Researcher: The binder covers a surface of helices and adjoining loops on a bacterial glycoside hydrolase family protein.

The target sequence, possibly a single domain, is MLSKKLVRYANSAVSCIYVPISAKMLASFIDFNYNVGEYRFCHSSTVELLNKREYEAACEGMRKYTLSG

The starting antibody Fv is VH: EVQLVESGGGVVQPGRSLRLSCAASGFDFDDYNMHWVRQAPGKGLEWVAVINSGGSYKYYADSVKGRFTISRDNSKSTLYLQMNNLRAEDTAVYYCAREQPKISLETIIITKALDYWGQGTLVTVSS VL: QSVLTQPPSVSAAPGQKVTISCSGSSSILSGFSVSWYQQLPGTAPKLLIYDNSKRPSGIPDRFSGSKSGTSATLGITGLQTGDEADYYCGTPGNSDGIYVFGGGTKLTVL

A model of the two together, with the target as the first chain:
């Protein structure tokens, strides 16, 4: 059974993402969005780079956020 | 039935301001990202701006950055476009458009198509 | 700044088939979903095809979409005079904006 809270956080996380993402990336972004909130997630360098189709740089930014936070 | 109704268009002089509204009905407005798209007379579609469902994320075409502000009031199911320092090249029909529904976790496909459009409101910027 | 290229016009007789192309760079099209919009004269655009090939409810199956590499194609079979319209491709995501449209194609039914 799909959690209604998880669906809500997933929709929040993808609301500012305009490029295709993998299931692994989506799971990471839901977690990131949950921990920092939608405003900070959507204005992060991760989302900025991702929407420029710079997947490798976005992933490095994501790792920096999660490892240092 | 999904409906989007734009208003606030008109004739204004260059350098003036106008505020467009888009009244939404027939769906849960606060669950959807919303866009403004414009079309100059006899020309194609030009994307203008987006605001996400919560209003926390906004992005603009370069041609309007610093002059236009997109906003929304989810309690009134209304989208806005504040247009400042208008120029002749801003003359167009302005459409509001709804971004296709958010995905469920059972389907991990992010489709960002614009599935419903209003009828448009004409903005004419001339002396 | 349309990074999506469409022919400016196409024409065919009623009952025939036309295709409308939408070409972009590999960074724009190869990884992204393409949508098609129909704009009848004097009206707002309407979503015709999404996710490359899917039809919204109410769109007849004589409208079809496909994508291969850096090109997307809208196909219309059984052409009717009521299909005379402008057709736009669109796709999300690029460095200059969240959404981009092709320049549009005027379909004339002779």
């Amino acid at each position: 059974m799909l959690s209604k809270k998880l669906v809500r956080y997933a929709n929040s996380a993808v609301s500012c993402i305009y490029v295709p993402i993998s299931a692994k990336m989506l799971a990471s972004f839901i977690d990131f969005n949950y921990n920092v909130g939608e405003y900070r997630f959507c204005h992060s360098s991760t989302v900025e780079l991702l929407n420029k189709r710079e997947y490798e740089a976005a992933c490095e930014g994501m790792r920096k956020y999660t490892l240092s936070g | 039935e999904v409906q989007l109704v734009e208003s606030g268009g008109g004739v204004v002089q260059p350098g003036r301001s106008l505020r467009l509204s888009c009244a939404a009905s027939g769906f849960d407005f606060d669950d959807y990202n919303m866009h403004w798209v414009r079309q100059a007379p006899g020309k194609g579609l030009e994307w203008v701006a987006v605001i996400n469902s919560g209003g926390s994320y906004k992005y603009y075409a370069d041609s309007v950055k610093g002059r236009f502000t997109i906003s929304r009031d989810n309690s009134k199911s209304t989208l806005y476009l504040q247009m400042n320092n208008l120029r002749a090249e801003d003359t167009a029909v302005y459409y509001c458009a709804r971004e296709q529904p958010k995905i469920s976790l059972e389907t991990i496909i992010i489709t960002k198509a614009l599935d419903y459009w209003g009828q448009g409101t004409l903005v004419t910027v001339s002396s | 700044q349309s990074v999506l290229t469409q022919p400016p016009s196409v024409s065919a007789a009623p009952g025939q088939k036309v295709t409308i192309s939408c070409s972009g760079s590999s960074s724009i099209l190869s990884g992204f979903s393409v949508s098609w919009y129909q704009q009848l004269p004097g009206t707002a655009p309407k979503l015709l095809i999404y996710d490359n090939s899917k039809r919204p409810s109410g769109i007849p199956d004589r409208f079809s979409g496909s994508k291969s590499g850096t090109s997307a194609t809208l196909g219309i079979t059984g052409l009717q005079t009521g299909d005379e319209a402008d057709y736009y491709c669109g796709t999300p995501g690029n460095s200059d904006g969240i959404y981009v449209f092709g320049g549009g194609t005027k379909l004339t039914v002779l």

Modeller: All structures and outcomes here are computed predictions, untested by experiment. HC and LC mark the binder's heavy and light chains, and residues without either label are the target's. Numbering runs sequentially along each chain.

Researcher: Briefly, what does HC N52Q/S53A/S56D do to binding?

Modeller: It is predicted to impair it greatly. In the starting design, our first baseline, HC Asn52 and HC Ser56 both hydrogen-bond to target Glu38. The variant has no reliable pose, so repulsion between the new aspartate and Glu38 is only a possibility.

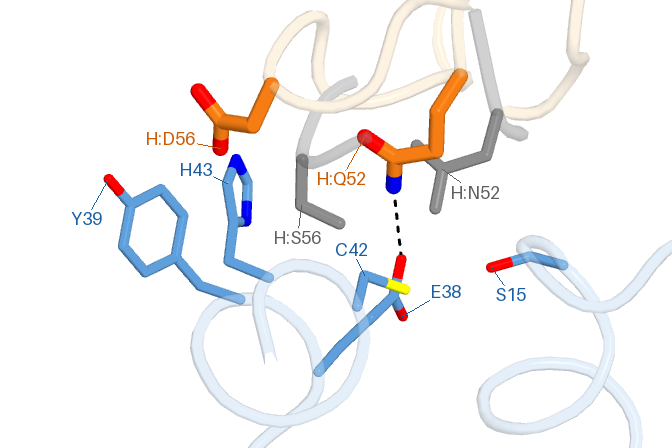
HC S56D and N52Q near target Ser15 and Glu38, with old side chains gray, new ones orange and target residues blue. Only one of the repeated predictions is pictured each time, with dashes for its possible hydrogen bonds; only those that persist from model to model count as bonds in the text.

Researcher: Would HC N52K with LC S27Y/P92F/G93W raise or lower binding?

Modeller: Lower it, the predictions say. HC Lys52 hydrogen-bonds to Tyr18 and the Ser15 backbone, but the pose shifts and the bonds to Glu38 disappear. LC Tyr27 also loses the backbone bond to Arg53. The added bulk may displace the binder.

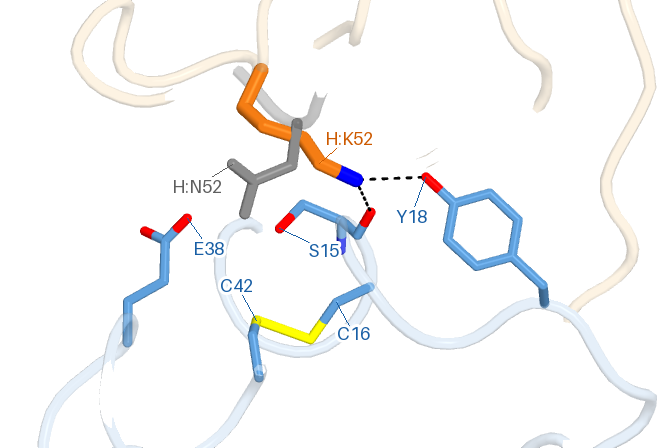
HC N52K near target Ser15, Tyr18 and Glu38.

Researcher: Is HC N52K/S56D/I110A an upgrade or a downgrade?

Modeller: A large predicted downgrade, with no dependable pose. HC Ile110 normally rests against Val14 and Ile21, which alanine may be too short to cover. The other replacements also remove both hydrogen-bond partners of Glu38, so the blame cannot be separated.

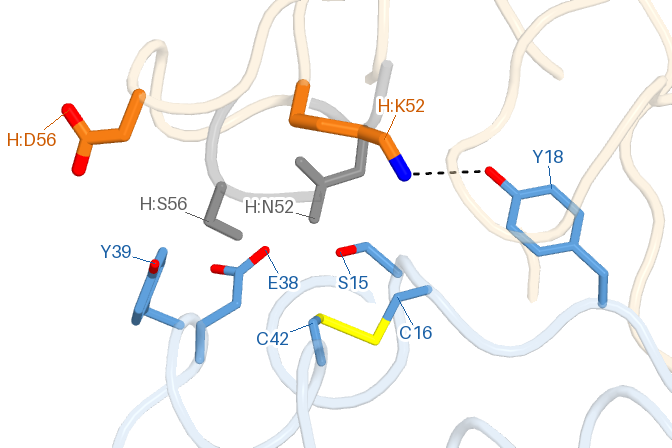
HC N52K and S56D near target Ser15, Glu38 and Tyr39.

Researcher: Compared with the baseline, does HC Y57L/P101A/I103V/I108G improve binding?

Modeller: Yes, predicted binding improves, and this becomes the baseline. Where HC Ile103 only grazes Asn11, valine packs against Ala10, Val14 and Leu26 and bonds to Asn11 through its backbone. Smaller side chains may let the HC CDR3 loop settle against the helices. The gain comes although HC Gly108 gives up packing on Ala23 and Leu26, HC Leu57 loses Cys42, and HC Asn52 loses its hydrogen bonds.

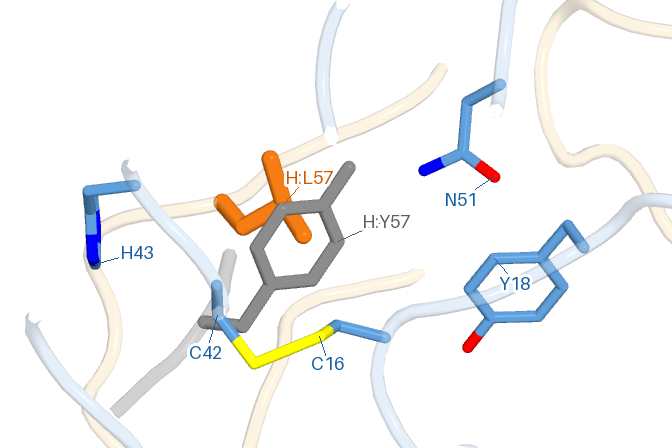
HC Y57L near target Cys16 and Cys42.

Researcher: If built, would HC N52H/K102S with LC P92K beat that baseline?

Modeller: Yes, it is expected to, and these replacements carry forward. HC His52 hydrogen-bonds to Ser15 and lies against Cys16 and Cys42, where asparagine makes little contact. LC Lys92 reaches the Tyr18 backbone. These gains may outweigh weaker contact with Asn11 at HC Ser102 and hydrogen bonds lost elsewhere.

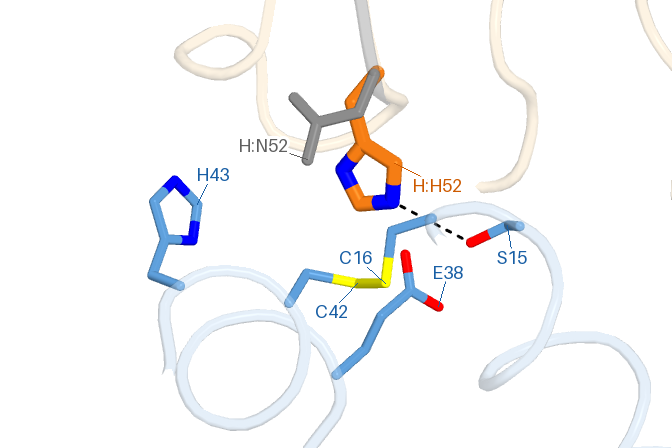
HC N52H near target Ser15, Cys16 and Cys42.

Researcher: Does HC V103I/L105M reduce affinity?

Modeller: Yes, predicted affinity drops sharply. HC Ile103 keeps Val14 and Leu26 but loses Ala10 and Asn11, while HC Met105 gives up leucine's contact with Leu6. Both replacements are hydrophobic, which suggests that shape matters on this patch too.

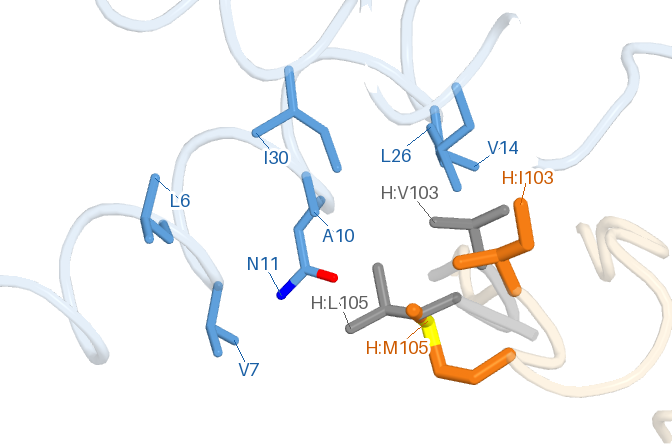
HC V103I/L105M near target Leu6, Ala10, Val14 and Leu26.

Researcher: What is the effect of HC S56N/L57Y/Y59T/I110V?

Modeller: It severely impairs modelled binding. In the baseline, HC Ser56 bonds to His43, HC Tyr59 leans on Tyr18, and HC Ile110 covers Val14, Ile17 and Ile21. Shortening the last two could loosen the packing, but there is no trustworthy pose to check.

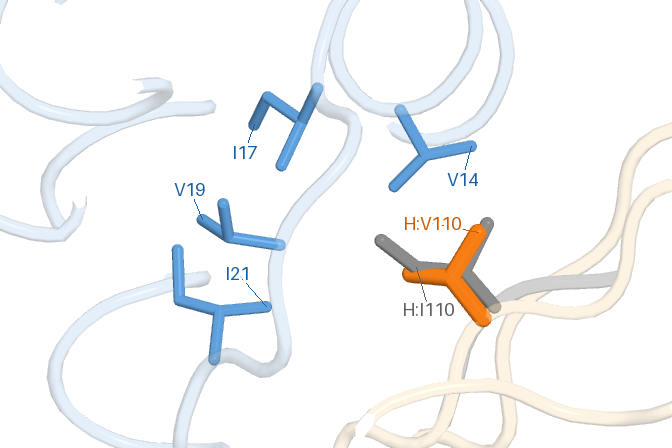
HC I110V near target Val14, Ile17 and Ile21.

Researcher: Would HC S102E/S104D with LC S30R/K92I raise or lower binding?

Modeller: Neither; predicted binding is about the same, and the baseline stays. The new charges sit where contact is marginal. LC Ile92 loses the hydrogen bond to the Tyr18 backbone but still packs on that residue, so the bond may be dispensable.

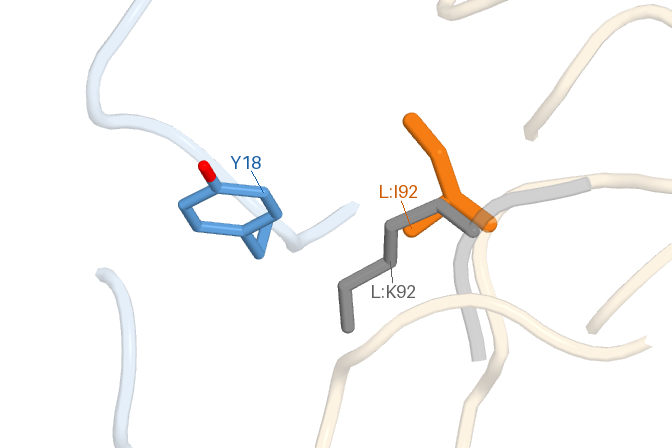
LC K92I beside target Tyr18.

Researcher: Is HC I110A with LC F32I/G97T an upgrade or a downgrade?

Modeller: A steep downgrade in the predictions, which cannot place the binder reliably. LC Phe32 ordinarily covers Tyr18, Val19 and Pro20, and HC Ile110 contacts the same target loop. Shrinking both plausibly strips away hydrophobic contact.

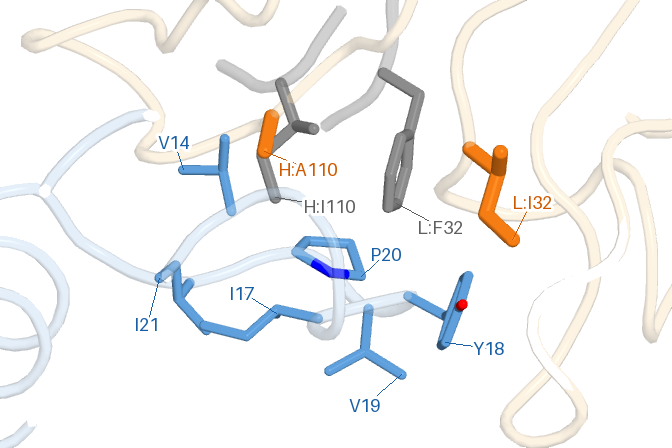
HC I110A and LC F32I near target Ile17, Tyr18, Pro20 and Ile21.

Researcher: Against the baseline, does HC S53R/I110Y/K112I with LC G31M bind better?

Modeller: No, computed binding declines greatly, and no convincing pose emerges. HC Lys112 normally hydrogen-bonds to the backbone of Val14, Ser15 and Ile17, at a helix end where exposed carbonyls suit a positive charge. An isoleucine side chain cannot do that, and HC Tyr110 may be too bulky.

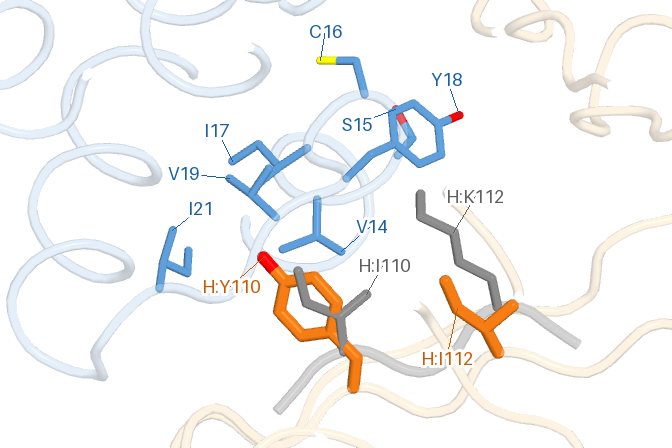
HC I110Y/K112I near target Val14, Ser15 and Ile17.

Researcher: Would HC L57P/V103I/I110V with LC G97A outdo the baseline?

Modeller: Probably not; it is predicted to fall far short. Its pose is uncertain, but it alters both HC Val103 and HC Ile110, which share target Val14. Small size changes there, or proline's backbone constraint, might spoil the fit.

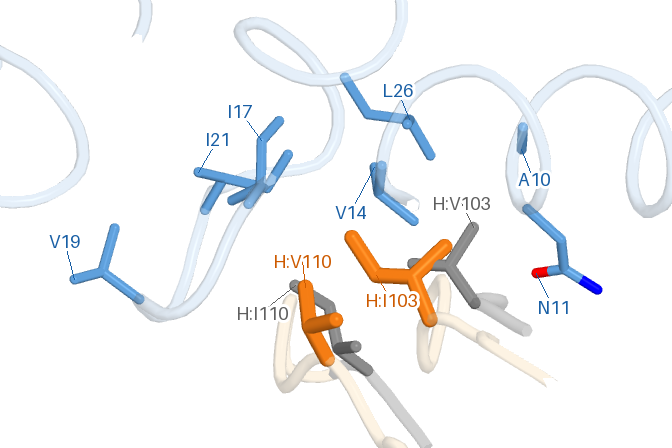
HC V103I/I110V near target Val14, Ile21 and Leu26.

Researcher: Does HC S53K/L105F/G108W reduce affinity?

Modeller: Yes, modelled affinity falls. HC Lys53 turns a hydrogen bond with Glu38 into a salt bridge, HC Phe105 trades Leu6 for Leu2 and Ala10, and HC Trp108 gains packing on Ala23, Leu26 and Ala27. However, HC Ile110 loses Ile21, so the added bulk may prop the binder's loop away.

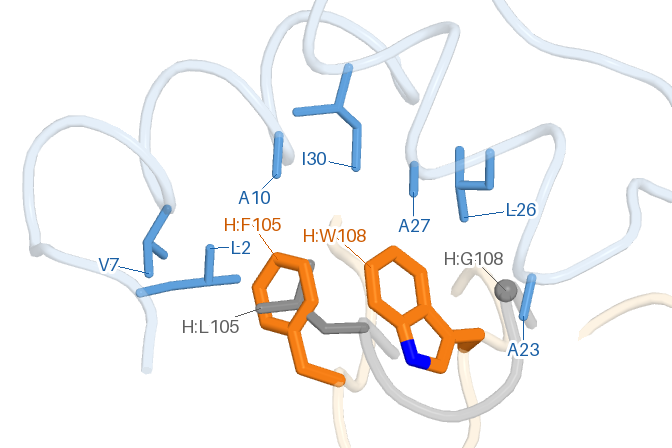
HC L105F/G108W near target Leu2, Ala10, Ala23 and Leu26.

Researcher: What does HC L57I/S102F/L105D do to binding?

Modeller: It is expected to impair it badly. No reliable pose shows why, but aspartate replaces a leucine that touches Leu6, and burying a charge on a hydrophobic surface is usually costly.

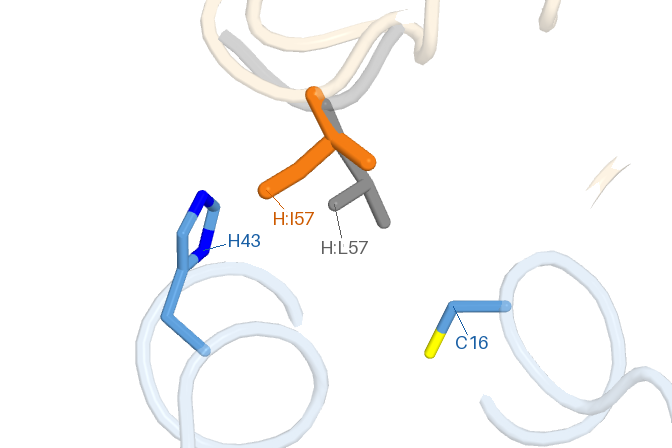
HC L57I, laid onto the baseline's pose, near target Cys16 and His43.

Researcher: Would LC G31A/K92I raise or lower binding?

Modeller: Neither, by prediction, so the baseline stands. LC Ala31 gains packing on Pro20, while LC Ile92 again keeps Tyr18 without the hydrogen bond. LC Phe32 loses Tyr18, and the gains and losses may cancel.

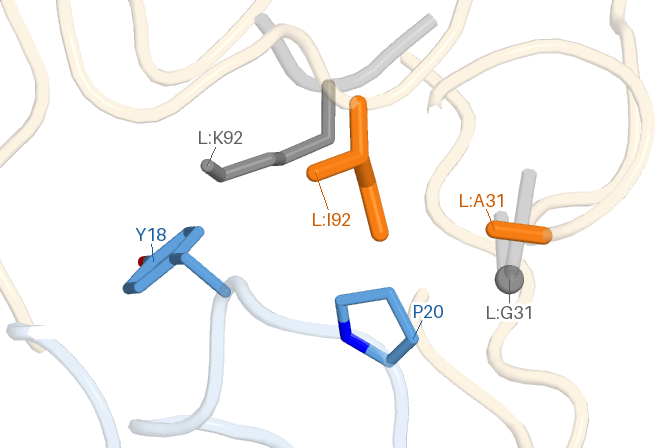
LC G31A/K92I near target Tyr18 and Pro20.

Researcher: Is HC L105F with LC I98P an upgrade or a downgrade?

Modeller: A predicted upgrade, and the new baseline. Where leucine reaches only Leu6, HC Phe105 nestles among Leu2, Leu6, Val7, Ala10, Leu26 and Ile30. LC Pro98 adds packing on Tyr18, though HC Val103 loses its bond to Asn11. Either replacement could be responsible. The same phenylalanine appears in the poorer variant with HC Trp108, so its fit probably depends on its neighbours.

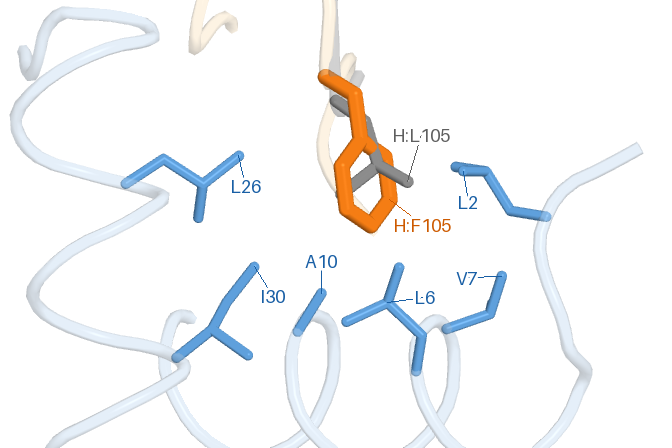
HC L105F among target Leu2, Leu6, Val7, Ala10, Leu26 and Ile30.

Researcher: Compared with that baseline, does HC S104N with LC G97S improve binding?

Modeller: No, predicted binding declines steeply. Neither position makes much contact before or after, so their own contacts do not explain it. Elsewhere, HC Val103 loses Ala10, HC Phe105 loses Leu6 and LC Phe32 loses Pro20, perhaps through altered loop shapes.

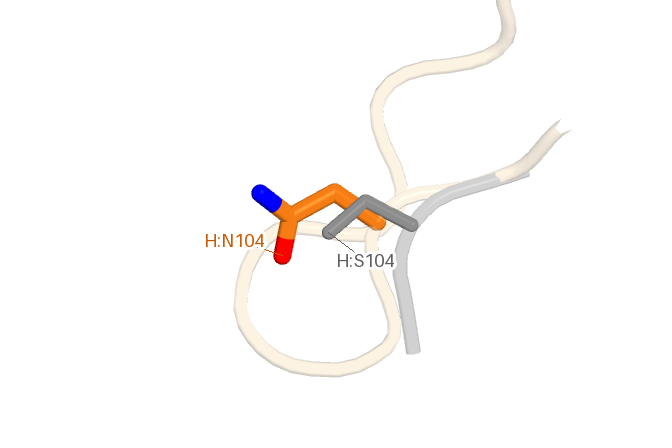
HC S104N, with no target residue near enough to draw.

Researcher: Which design is best overall?

Modeller: The one combining HC N52H/Y57L/P101A/K102S/I103V/L105F/I108G with LC P92K/I98P, which has a confident modelled interface and is predicted to bind far better than the start.

Its sequence is VH: EVQLVESGGGVVQPGRSLRLSCAASGFDFDDYNMHWVRQAPGKGLEWVAVIHSGGSLKYYADSVKGRFTISRDNSKSTLYLQMNNLRAEDTAVYYCAREQASVSFETGIITKALDYWGQGTLVTVSS VL: QSVLTQPPSVSAAPGQKVTISCSGSSSILSGFSVSWYQQLPGTAPKLLIYDNSKRPSGIPDRFSGSKSGTSATLGITGLQTGDEADYYCGTKGNSDGPYVFGGGTKLTVL

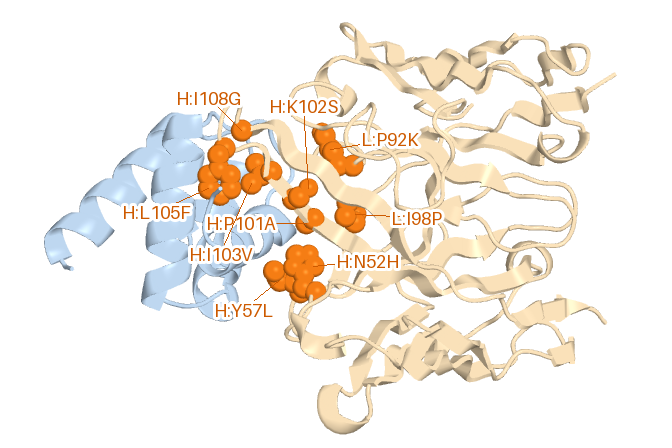
The final complex, with the target pale blue, the binder pale orange and side chains that differ from the start as orange spheres.

Researcher: What does this target want from a binder?

Modeller: The predictions favor closely fitted hydrophobic side chains in HC CDR3, although no variant isolates a single replacement. HC Val103 sits against Ala10, Val14 and Leu26, aromatic HC Phe105 fills the neighbouring helical patch, and HC Ile110 covers Val14, Ile17 and Ile21. Small HC Ala101 and HC Gly108 may give them room.

They also favor hydrogen-bond donors, with HC Lys112 at the helix end and HC Ser53 at Glu38, and rings around target Tyr18 from HC His52, HC Tyr59, LC Phe32 and LC Pro98. LC position 92 appears to accept lysine or isoleucine.

They argue against aspartate at HC position 56 or 105, and against combining bulky residues at HC positions 105 and 108. Above all, they favor keeping HC Ile110, since every variant that replaces it fares far worse.